Editing an antibody Fv against a molybdopterin synthase sulfur carrier subunit

The target was the molybdopterin synthase sulfur carrier subunit of an Acidobacteriota bacterium: MKVTMRYFARVAELTGCQDQQLELAPGTTAGQALAEVARRHPALGATGFSPLLAVNREHAAASRVLADGDEVAIFPPVSGG

The starting Fv, numbered sequentially along each chain, was: VH: QVQLVQSGAEVKKPGSSVKVSCKASGGSISKYIISWVRQAPGQGLEWMGWIYPKFGVTNYAQKFQGRVIITADESSNTAYMELNSLKSEDTAVYYCAKELTYVDYGSRPKYYTFFDIWGQGTMVTVSS VL: DIVLTQTPLSLPVSLGDQASISCRSSQSLLNSEGETNLHWYLQKPGQSPKLLIYKVSSRASGVPDRFSGSGSGTDFTLKISRVEAEDLGVYFCSQFYYNQPPTFGAGTKLELK

However plausible they seem, all structures and binding effects described here were computed rather than measured.

Variant 1. Heavy-chain Y111N and light-chain Y98K replaced tyrosines that rested against target Arg40 and Glu23, respectively. The pair rendered the binder less sticky in the prediction, and the starting design remained the incumbent, the best so far. No reliable bound arrangement emerged. Losing broad aromatic surfaces probably hurt, though neither edit could be blamed alone.

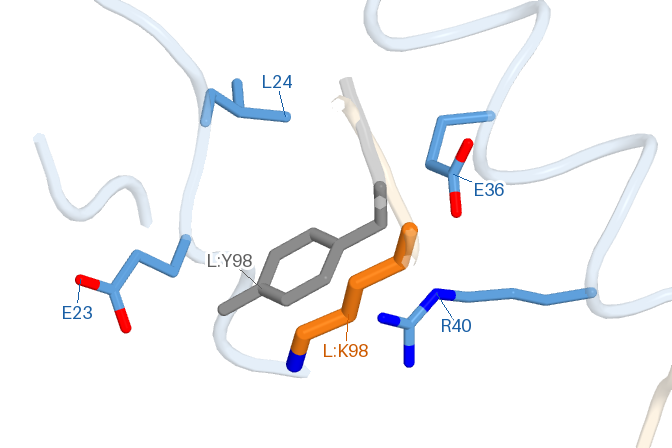
Light-chain Y98K is shown with the old side chain in gray, the new one in orange, and target Glu23, Leu24, Glu36 and Arg40 in blue. These views use one predicted model apiece and draw its polar contacts as dashes; some don't hold up in repeat predictions, and the text doesn't count them.

Variant 2. Heavy-chain F55P removed a ring that lay against target Leu34, Leu44 and Pro51. The predicted consequence was much worse binding, and the edit was dropped. The complex could not be modelled with confidence. Proline probably covered this hydrophobic patch poorly, and it may also have distorted the loop.

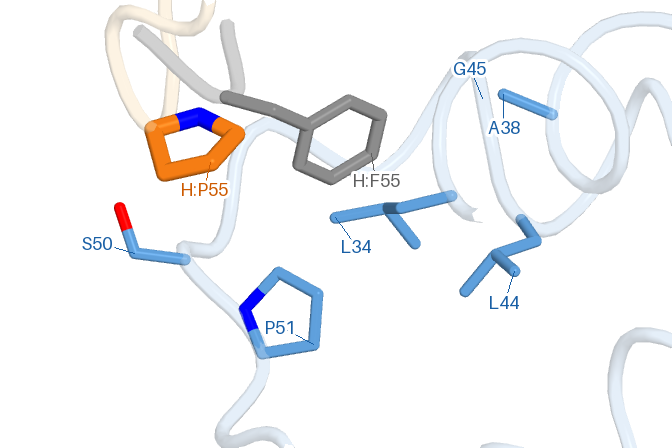
Heavy-chain F55P is shown near target Leu34, Leu44 and Pro51.

Variant 3. Light-chain E33K reversed the charge of a CDR-L1 residue with no consistent target contact. With it applied, binding was expected to weaken sharply, so the incumbent stayed. The new contacts were uncertain, but lysine may have been repelled by nearby target Arg40, since charges interact without touching.

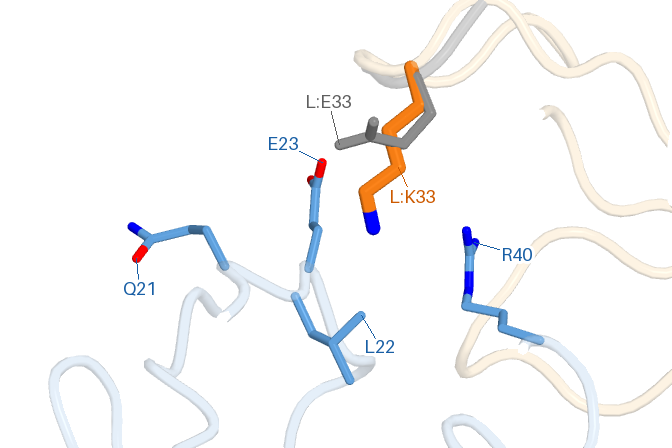
Light-chain E33K is overlaid on the incumbent's pose beside target Gln21, Leu22, Glu23 and Arg40.

Variant 4. Heavy-chain K54L came with light-chain S32R. The lysine had hydrogen-bonded to the backbone of target Thr47 and, through its own backbone, to Ser50, while the serine had bonded to target Glu23. When both edits entered the incumbent, predicted binding declined, and neither was kept. No dependable pose resulted, so lost hydrogen bonds remained only a possible cause.

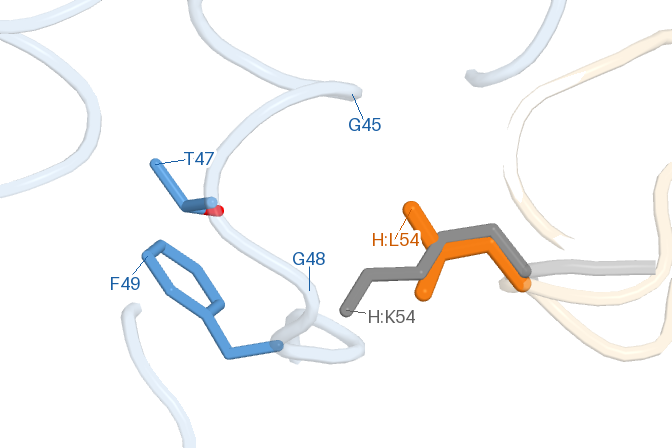
Heavy-chain K54L is shown beside target Gly45, Thr47, Gly48 and Phe49.

Variant 5. Heavy-chain W50Q and Y52R replaced CDR-H2 rings lying along a target helix, the first on Gln32 and Ala35, the second on Ala35 and Ala38. They made the modelled binder far less sticky and were discarded. Its placement became uncertain. Small alanines leave a shallow nonpolar surface, which probably suited flat rings better than flexible polar chains.

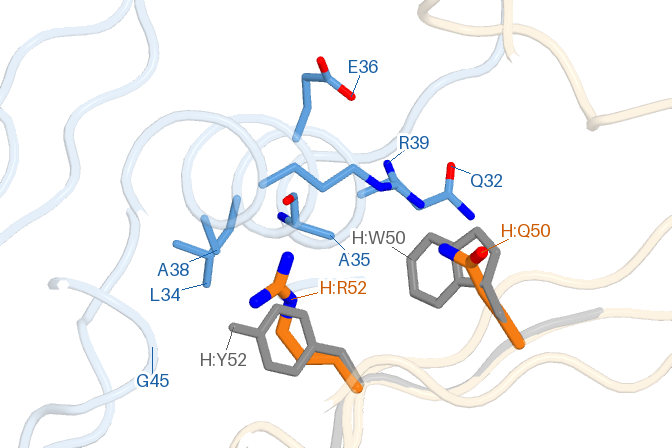
Heavy-chain W50Q and Y52R are overlaid on the incumbent's pose near target Gln32, Ala35, Ala38 and Arg39.

Variant 6. Heavy-chain L100Q altered a CDR-H3 residue that had no lasting contact with the target. The computed result was better binding, and this variant became the incumbent. Glutamine made no regular contact either, and the salt bridge from light-chain Glu35 to target Arg40 disappeared. The contacts did not explain the gain.

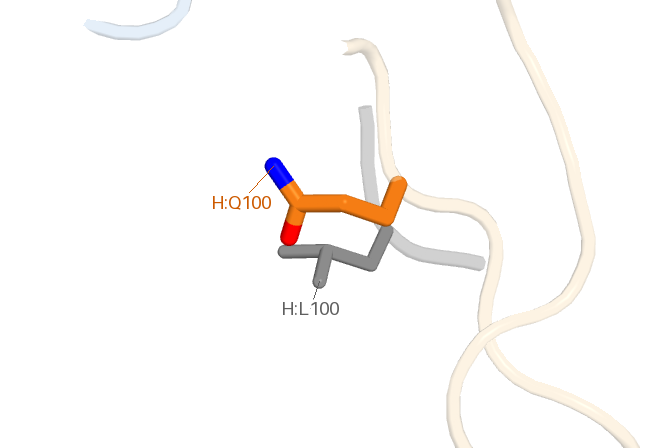
Heavy-chain L100Q is shown with no target residue close enough to draw.

Variant 7. Heavy-chain N59T and light-chain Y98E changed an asparagine that touched and hydrogen-bonded to target Gln32 and a tyrosine that leaned on target Glu23. With both applied, binding was expected to persist about unchanged, and the incumbent stayed. Threonine kept the hydrogen bond and glutamate still touched Glu23, although heavy-chain Val57 and Thr58 lost their contacts with Gln32. Keeping both partners may explain the tolerance.

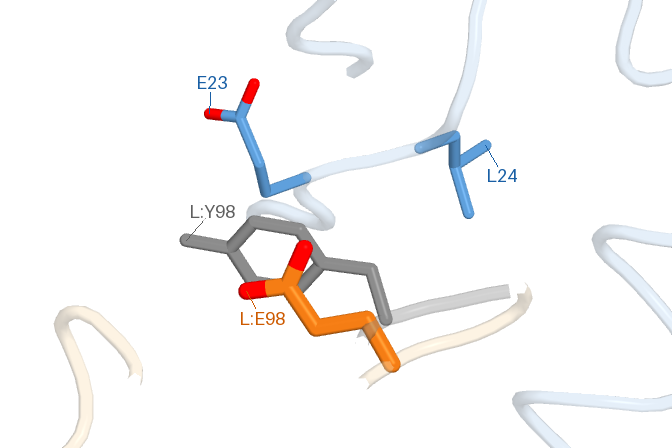
Light-chain Y98E is shown beside target Glu23 and Leu24.

Variant 8. Light-chain N99S and P102L both fell in CDR-L3, where Asn99 lay against target Leu24 and Pro102 had no stable target contact. When they were introduced, predicted binding improved, giving a new incumbent. Ser99 hydrogen-bonded to target Thr28 and the backbone of Ala25, Leu102 found no steady partner, and light-chain Glu35 regained its bridge to target Arg40. The shorter serine may have fitted better, but its effect was not isolated.

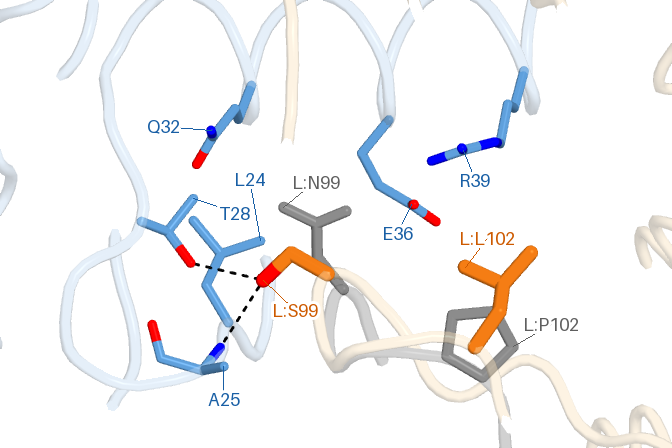
Light-chain N99S and P102L are shown with target Leu24, Ala25, Thr28, Glu36 and Arg39.

Variant 9. Light-chain E35D shortened the residue bridging to target Arg40, and light-chain P101S replaced a proline with no regular target contact. Together they rendered the binder stickier in the prediction and were carried forward. Neither new residue engaged the target consistently. Instead, light-chain Glu33 took over the Arg40 bridge, light-chain Tyr97 met target Glu23, and heavy-chain Tyr111 bonded to target Gln20. Light-chain Ser99 lost its bonds to target Ala25 and Thr28. The benefit may have come indirectly, from loops settling differently.

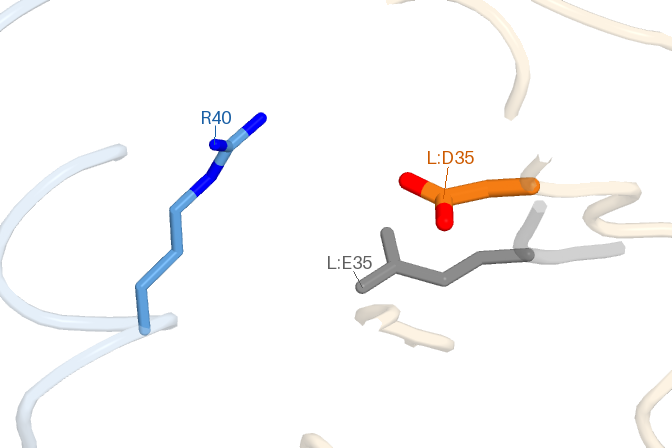
Light-chain E35D is shown with target Arg40.

Variant 10. Light-chain S32I replaced a serine that hydrogen-bonded to target Glu23 through both side chain and backbone. Computed binding held about level, and the edit was not adopted. Isoleucine retained the backbone bond and touched target Lys2 and Glu23, while heavy-chain Tyr111 lost its bond to target Gln20. Added packing may have offset the lost polar contacts.

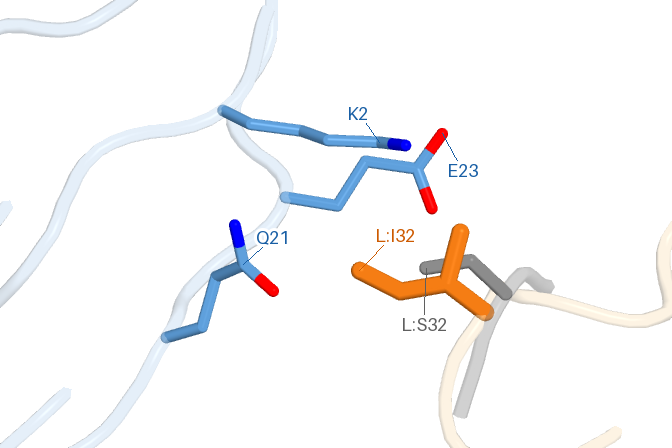
Light-chain S32I is shown near target Lys2, Gln21 and Glu23.

Variant 11. Heavy-chain Y111F removed the hydroxyl from a tyrosine that bonded to target Gln20 and rested on Arg40. With this edit, binding was expected to remain much the same, and the incumbent stood. Phenylalanine kept only the Arg40 contact, suggesting that the hydrogen bond contributed little.

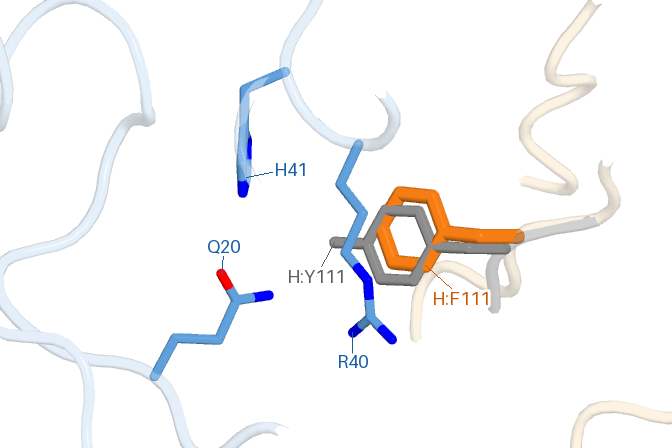
Heavy-chain Y111F is shown with target Gln20, Arg40 and His41.

Variant 12. Heavy-chain Y52W enlarged the ring covering target Ala35 and Ala38. On its introduction, predicted binding declined, so tyrosine stayed. Tryptophan kept both contacts and also reached target Gly45, but light-chain Gln100 lost its hydrogen bond to the backbone of target Ala25. The extra bulk may have nudged the interface, gaining contact locally at a cost elsewhere.

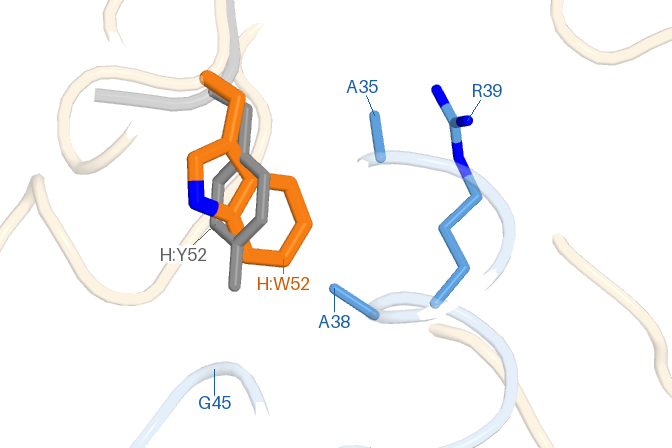
Heavy-chain Y52W is shown beside target Ala35, Ala38, Arg39 and Gly45.

Variant 13. Light-chain Y97D replaced a tyrosine that both pressed against and hydrogen-bonded to target Glu23. It left the modelled binder less sticky and was rejected. Aspartate held no steady contact, and light-chain Ser99 and Gln100 lost bonds to target Arg39 and Ala25, respectively. It was probably too short to substitute for the ring, and its charge ill suited to a neighbouring glutamate.

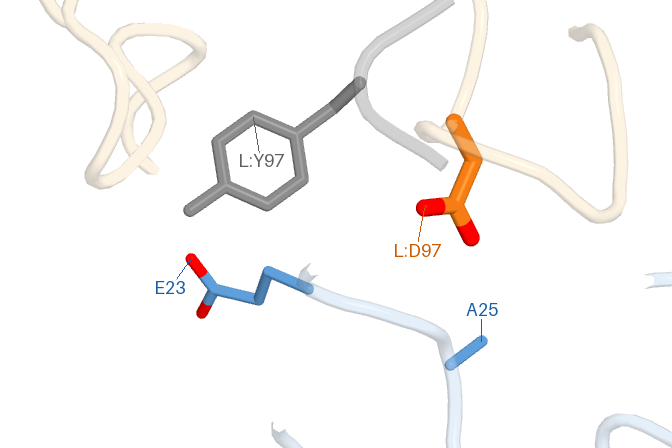
Light-chain Y97D is shown near target Glu23 and Ala25.

Variant 14. Light-chain F96E and Y98F changed one ring lying on target Arg39 and another spanning target Glu23, Leu24 and Ala25. The predicted consequence was worse binding, and the incumbent remained. Phe98 preserved the tyrosine's contacts, whereas Glu96 did not engage Arg39 despite its opposite charge. Losing the ring at position 96 seemed the likelier cause, although the edits were not separated and several other contacts changed.

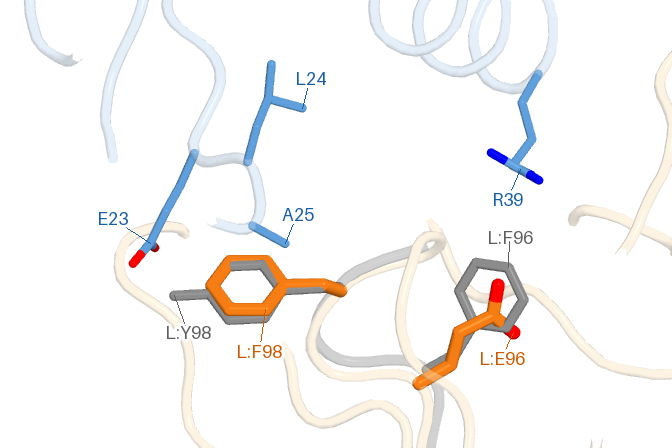
Light-chain F96E and Y98F are shown with target Glu23, Leu24, Ala25 and Arg39.

Variant 15. Light-chain S99N and S101P restored two starting residues. In the incumbent, Ser99 hydrogen-bonded to target Glu36 and Arg39, while Ser101 had no consistent target contact. With both applied, binding was expected to weaken greatly, so the serines stayed. The binder shifted, Asn99 only grazed target Ala25, Thr28 and Gln32, and Pro101 made no steady contact. Heavy-chain Trp50 also lost touch with target Arg39. A larger side chain and a stiffer backbone may together have displaced CDR-L3.

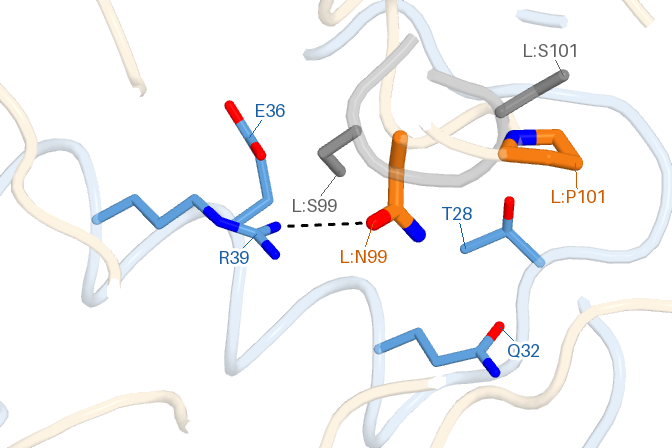
Light-chain S99N and S101P are shown with target Thr28, Gln32, Glu36 and Arg39.

The best design overall was variant 9, predicted to bind far better than the start. It carried heavy-chain L100Q and light-chain E35D, N99S, P101S and P102L: VH: QVQLVQSGAEVKKPGSSVKVSCKASGGSISKYIISWVRQAPGQGLEWMGWIYPKFGVTNYAQKFQGRVIITADESSNTAYMELNSLKSEDTAVYYCAKEQTYVDYGSRPKYYTFFDIWGQGTMVTVSS VL: DIVLTQTPLSLPVSLGDQASISCRSSQSLLNSEGDTNLHWYLQKPGQSPKLLIYKVSSRASGVPDRFSGSGSGTDFTLKISRVEAEDLGVYFCSQFYYSQSLTFGAGTKLELK

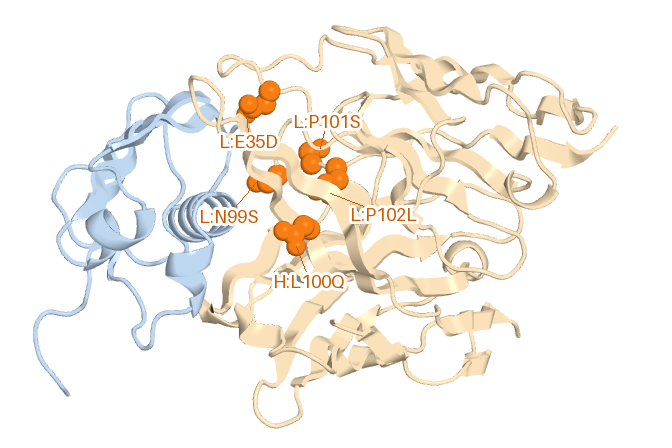
The final complex is shown with the target in pale blue, the binder in pale orange and the side chains that differ from the start as orange spheres.

On the heavy chain, the predictions favored aromatic cover for the target's helix and adjoining hydrophobic patch: Trp50 and Tyr52 around target Ala35, and Phe55 on target Leu34 and Pro51. Heavy-chain Lys54 and Asn59 added hydrogen bonds to target Thr47 and Gln32. Two target arginines each met an acid and a ring. Arg39 had heavy-chain Glu99 and light-chain Phe96, while Arg40 had light-chain Glu33 and heavy-chain Tyr111, where phenylalanine served about as well.

On the light chain, the predictions favored Tyr97 against target Glu23 and small serines together at positions 99 and 101, with some latitude at 32 and 98. They argued against lysine at light-chain 33, aspartate at light-chain 97, proline at heavy-chain 55, a larger ring at heavy-chain 52, and exchanging the heavy-chain rings at 50 and 52 together for flexible polar side chains.